Design review of a nanobody against a DUF1320 domain-containing protein

The starting design was a nanobody (VHH) modelled against a largely helical surface of a DUF1320 domain-containing protein from Pseudomonadaceae. All structures and binding effects described here were computed, and none was measured.

Target sequence: MYVSLVELADRPGALELAQAATPERFRAVDSALLDALLRDQDVSSWPAEEVEVAELTKQAIVAEVEAAGGLIDGFLARRGYTLPLTRTYPVVTGWARAIARYKLHQARLSTEKDDPIVRDYRDALALLKLVAEGKFSLGTEDPLTPPSSGAPKFSAPARVFTAGTLRDF

Starting nanobody: QVQLQESGGGLVQAGGSLRLSCAASGSVSGISMMGWYRQAPGKQRELVAVITLEWTLLADSVKGRFTISRDNAKNTVYLQMDSLRPEDTAVYYCNAREYSGSGPEYWGQGTQVTVSS

Residues are numbered sequentially along each chain, not by an antibody scheme. In the nanobody's CDR2, Trp55 lay against target Val91, Gly94, Trp95, Ala98, Asp120, Asp123, Ala124 and Leu127, while Leu57 met target Trp95, Leu127 and Phe136. Thr52 and Leu53 rested on target Asp123 and Arg119, respectively, and Glu54 formed a salt bridge with target Arg11 close to target Asp120. In CDR1, Ser32 hydrogen-bonded to target Asp123, and Met33 touched target Ala126 and Leu127. Framework Leu47 and CDR3 Arg97 sat near target Lys135, and CDR3 Tyr99 lay on target Arg119. Each mutant was made from and compared with the current lead, initially this design.

1. With aspartate in place of Glu54 in CDR2, the nanobody was predicted to bind far more weakly. Glutamate had paired with target Arg11 despite the like charge of target Asp120 nearby, and the mutant had no reliable pose. Aspartate keeps the charge but is one carbon shorter, so it may have fallen short of the arginine while still being repelled by Asp120.

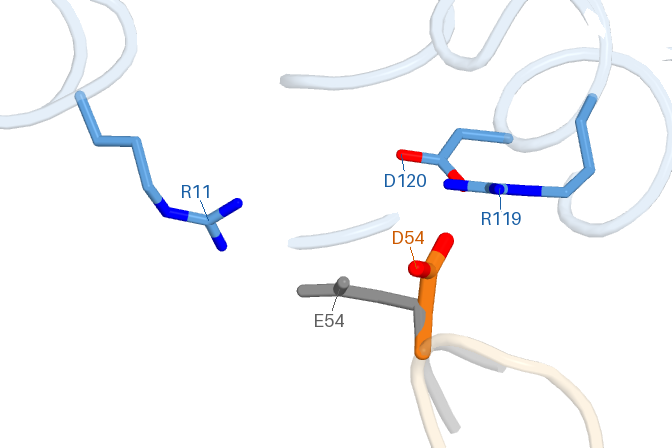
Aspartate in place of Glu54, overlaid on the earlier pose near target Arg11, Arg119 and Asp120, with the old side chain gray, the new one orange and target residues blue. These views use one predicted model apiece and draw its polar contacts as dashes; the description keeps to bonds found in a majority of the models.

2. Asparagine in place of Thr52, also in CDR2, was predicted to bind worse. Threonine had rested against target Asp123, whereas asparagine made no lasting contact and the nanobody adopted a different pose. The compact, branched shape of threonine probably suited this spot better than a longer amide.

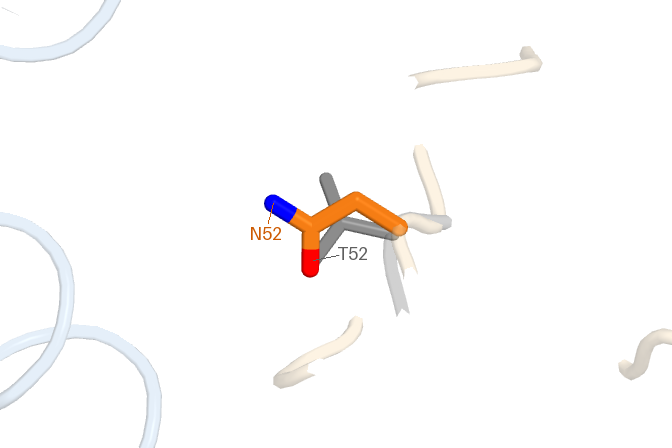
Asparagine in place of Thr52, with the old binder overlaid on the new pose and no target residue near enough to draw.

3. Glycine in place of Trp55 in CDR2 gave a mutant predicted to bind much more weakly. The indole ring had fitted between the target helix bearing Gly94 and Trp95 and the one bearing Ala124 and Leu127. Without it no dependable pose emerged, suggesting that this broad, largely nonpolar contact anchored the nanobody.

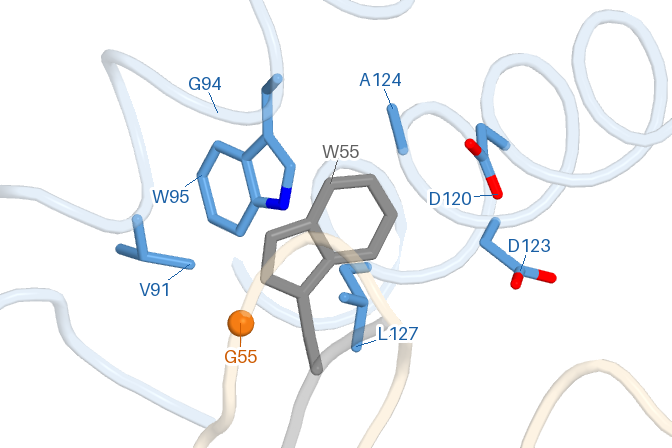
Glycine in place of Trp55, with target Val91, Gly94, Trp95, Asp120, Asp123, Ala124 and Leu127.

4. The mutant with arginine in place of Trp55 was predicted to bind far worse. It too lacked a convincing pose. Arginine is large and could in principle pair with target Asp120 or Asp123, but a flexible, charged chain was probably a poor replacement for a flat ring against target Val91, Trp95 and Leu127.

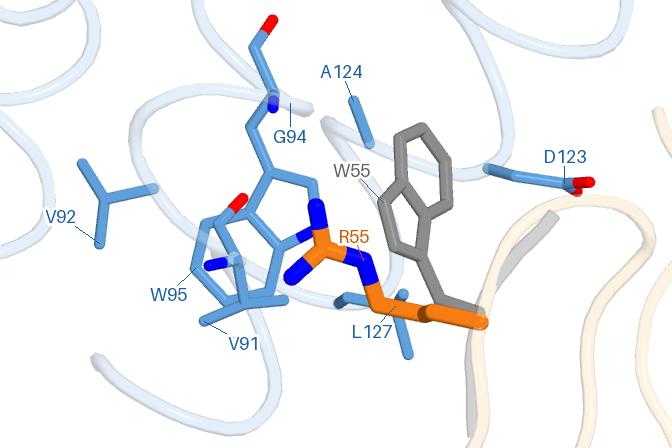
Arginine in place of Trp55, overlaid on the earlier pose among target residues including Val91, Trp95, Asp123 and Leu127.

5. With methionine in place of Leu57 in CDR2, the nanobody was predicted to bind more tightly. The pose shifted, and methionine kept leucine's contacts with target Trp95, Leu127 and Phe136 while also reaching target Val131. Its longer, unbranched chain seems to have filled this hydrophobic patch more completely. The mutant became the current lead.

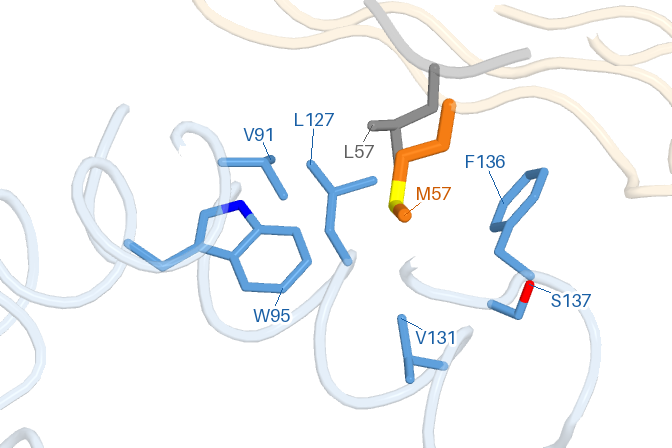
Methionine in place of Leu57, with target Val91, Trp95, Leu127, Val131, Phe136 and Ser137.

6. Leucine in place of Thr52 was predicted to bind much worse. The mutant could not be placed on the target with confidence, whereas threonine had sat against target Asp123. Taken with the asparagine result, this suggested little room for a longer side chain, polar or not. The loss of threonine's hydroxyl may also have mattered.

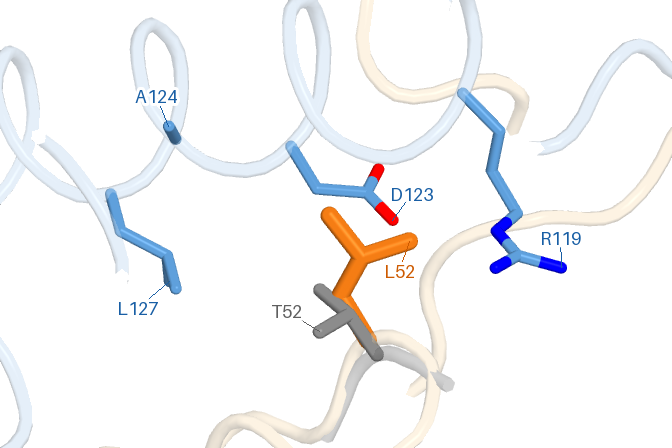
Leucine in place of Thr52, overlaid on the earlier pose near target Arg119, Asp123, Ala124 and Leu127.

7. Serine in place of Met57 left the nanobody predicted to bind far more weakly. No trustworthy pose remained. A short, polar side chain would be unable to cover target Trp95, Leu127, Val131 and Phe136 as methionine had, which probably explains the loss.

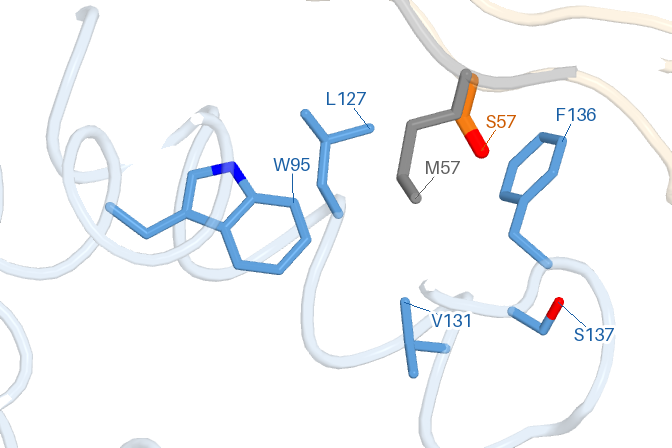
Serine in place of Met57, overlaid on the earlier pose near target Trp95, Leu127, Val131, Phe136 and Ser137.

8. The mutant carrying aspartate in place of Glu98 in CDR3 was predicted to bind better. Neither residue touched the target consistently. The pose shifted, nanobody Ser32 regained the hydrogen bond to target Asp123 seen at the start, and framework Asp60 approached the like-charged target Asp142. These contacts do not clearly explain the gain, which may have come indirectly through the shape of the loop. The substitution was kept in the current lead.

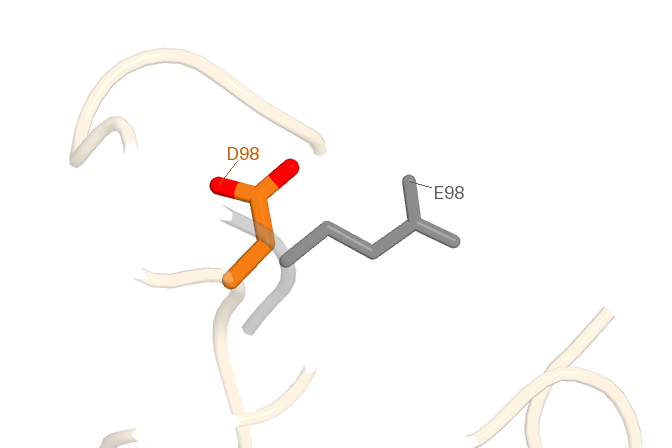
Aspartate in place of Glu98, with no target residue near enough to draw.

9. Tryptophan in place of Met33 in CDR1 was predicted to bind more tightly. Methionine had touched target Ala126 and Leu127, and the broader ring extended along the same helix to Asp123 and Leu130 as well, plausibly burying more nonpolar surface. Elsewhere, the backbone of nanobody Ser100 gained a hydrogen bond to target Arg122, while Tyr99 lost contact with that arginine and Asp60 moved away from target Asp142. This mutant became the current lead.

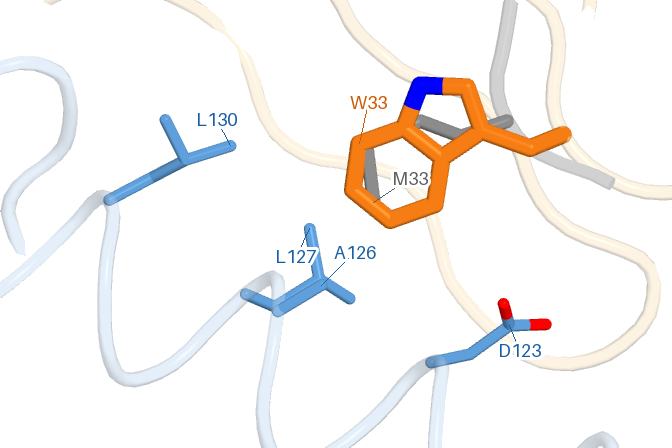
Tryptophan in place of Met33, with target Asp123, Ala126, Leu127 and Leu130.

10. With lysine in place of Glu54, the nanobody was predicted to bind about as well as before. The charge reversal exchanged partners: lysine lay against target Asp120 and formed a salt bridge with it, but now faced the like charge of target Arg11. The hydrogen bond from nanobody Ser100 to target Arg122 was lost. Since either charge had one attractive and one repulsive neighbour, the earlier aspartate result may have reflected length more than charge. The current lead kept glutamate.

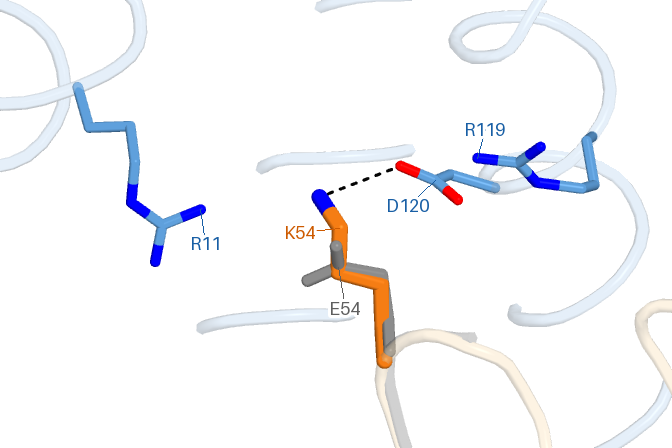
Lysine in place of Glu54, with target Arg11, Arg119 and Asp120.

11. Histidine in place of Arg97 in CDR3 left predicted binding essentially unchanged. Arginine had no persistent target contact in the current lead, and histidine made none either, which may be why the exchange mattered little. Nanobody Tyr99 lost its packing against target Asp114, and Ser100 its hydrogen bond to target Arg122, at no evident cost. The substitution was not carried forward.

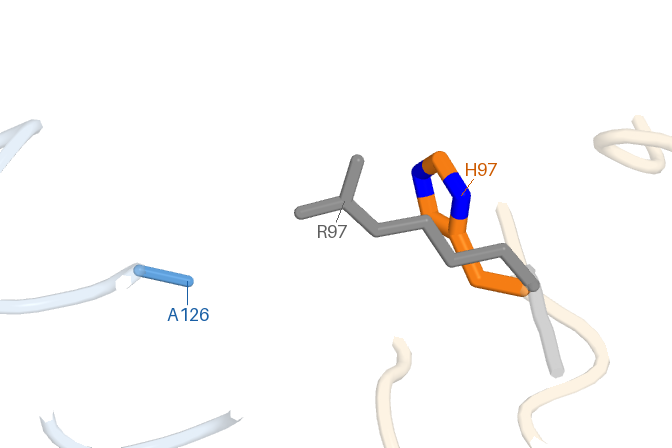
Histidine in place of Arg97, with target Ala126.

12. The mutant with tyrosine in place of Ser29 in CDR1 was predicted to bind about as tightly as the current lead. Serine had not engaged the target steadily, whereas tyrosine reached target Asp114, lying against it and forming a hydrogen bond. That aspartate sits in a loop at the edge of the site, where a new bond may do little more than replace one to water. Serine was retained.

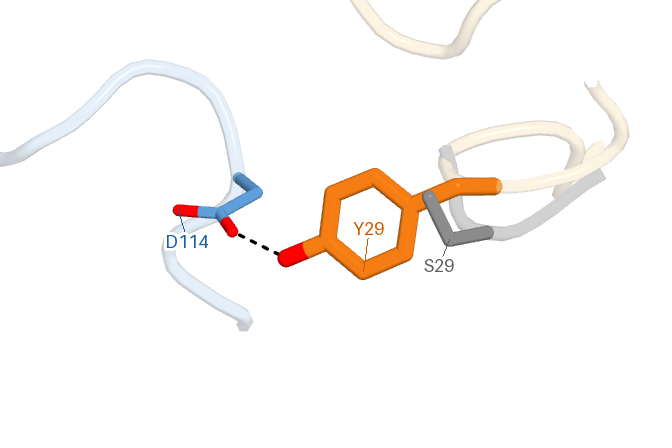
Tyrosine in place of Ser29, with target Asp114.

13. With isoleucine in place of Met57, the nanobody was predicted to bind far worse. Isoleucine still met target Leu127 and Phe136 but no longer reached Trp95 or Val131. The pose shifted, separating nanobody Leu47 from target Leu130 and Phe136, and nanobody Val50 from target Leu127. A shorter, branched side chain apparently upset the neighbouring packing as well as its own.

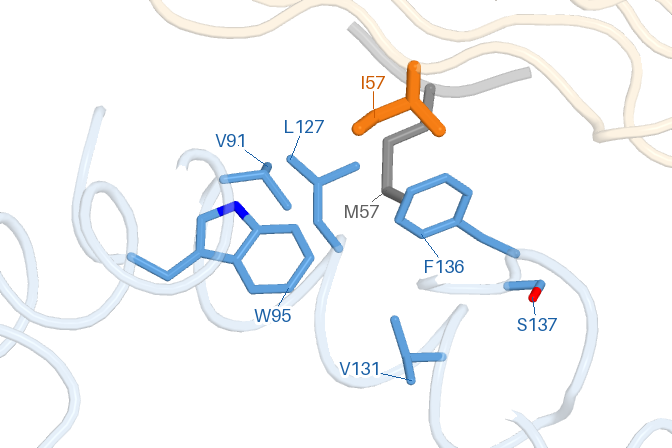
Isoleucine in place of Met57, with target Val91, Trp95, Leu127, Val131, Phe136 and Ser137.

14. Leucine in place of Met57, restoring the starting residue, was predicted to bind much more weakly. In a shifted pose, leucine touched target Leu127 and Phe136 but missed Trp95 and Val131, and nanobody Ser100 lost its hydrogen bond to target Arg122. Methionine's advantage therefore persisted alongside Trp33 and Asp98, probably owing to its reach.

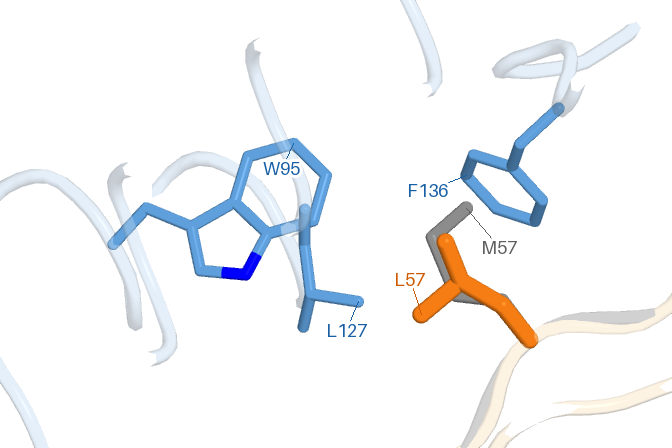
Leucine in place of Met57, with the old binder overlaid on the new pose near target Trp95, Leu127 and Phe136.

15. Tyrosine in place of Met57 produced a mutant predicted to bind far more weakly. No well-defined pose was found. The rigid ring and its hydroxyl probably could not fit among target Trp95, Leu127, Val131 and Phe136 as flexible methionine had, so added size alone did not suit the patch.

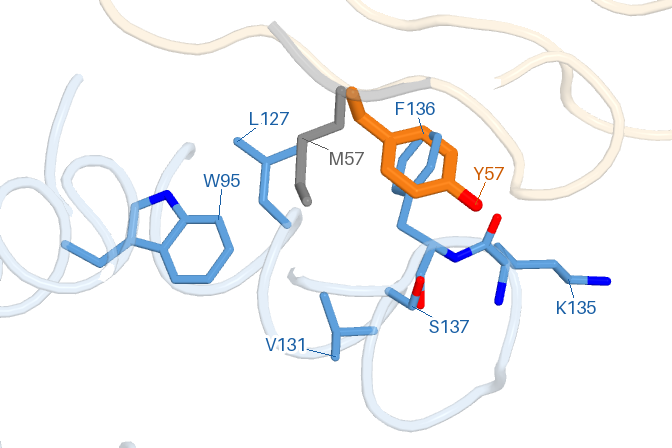
Tyrosine in place of Met57, overlaid on the earlier pose among target residues including Trp95, Leu127, Val131 and Phe136.

16. With lysine in place of Gly101 in CDR3, the nanobody was predicted to bind neither better nor worse to any clear degree. Glycine had only grazed target Arg122, and lysine found no stable partner, perhaps pointing into solvent. Nanobody Tyr99 regained contact with Arg122 as Ser100 lost its hydrogen bond to it, and Asp60 again neared target Asp142. The current lead kept glycine.

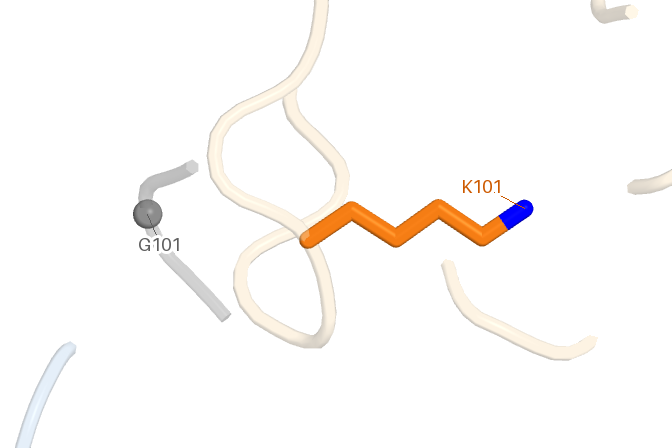
Lysine in place of Gly101, with the old binder overlaid on the new pose and no target residue near enough to draw.

The best design overall was the mutant from paragraph 9, combining Trp33, Met57 and Asp98. It was predicted to bind far more tightly than the starting nanobody, with a confidently modelled interface.

Final nanobody: QVQLQESGGGLVQAGGSLRLSCAASGSVSGISWMGWYRQAPGKQRELVAVITLEWTMLADSVKGRFTISRDNAKNTVYLQMDSLRPEDTAVYYCNARDYSGSGPEYWGQGTQVTVSS

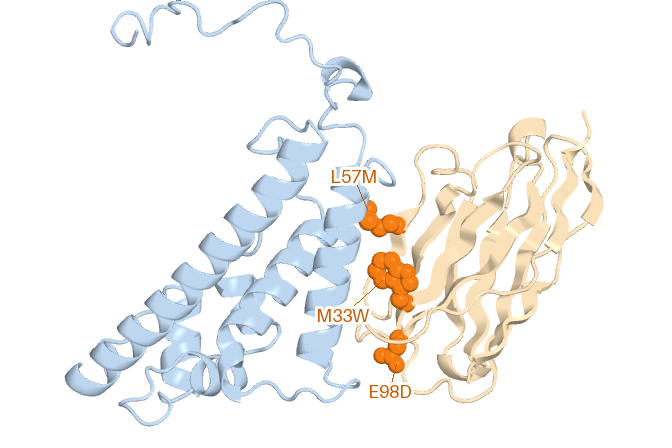
The whole final complex, with the target pale blue, the nanobody pale orange and the side chains that differ from the start as orange spheres.

For this target, the predictions favored close nonpolar packing around target Trp95 and Leu127. On the nanobody, that meant tryptophan at 55 between the helices, flexible methionine at 57 reaching target Val131 and Phe136, and a broad tryptophan ring at 33 covering target Ala126 and Leu130. Nanobody Leu47 and Val50 added to this core. At its edges, nanobody Asp60 and Lys63 hydrogen-bonded to target Ser137, and Tyr99 to the backbone of target Lys113, Asp114 and Asp115, though none of these supporting positions was varied.

The predictions also favored compact threonine at nanobody position 52, a long side chain of either charge at 54 and, for unclear reasons, aspartate at 98. Substitutions at the peripheral positions 29, 97 and 101 made little difference, even when one added a hydrogen bond. The choices to avoid, by these predictions, were glycine or arginine at 55, asparagine or leucine at 52, aspartate at 54, and short, branched or aromatic side chains at 57.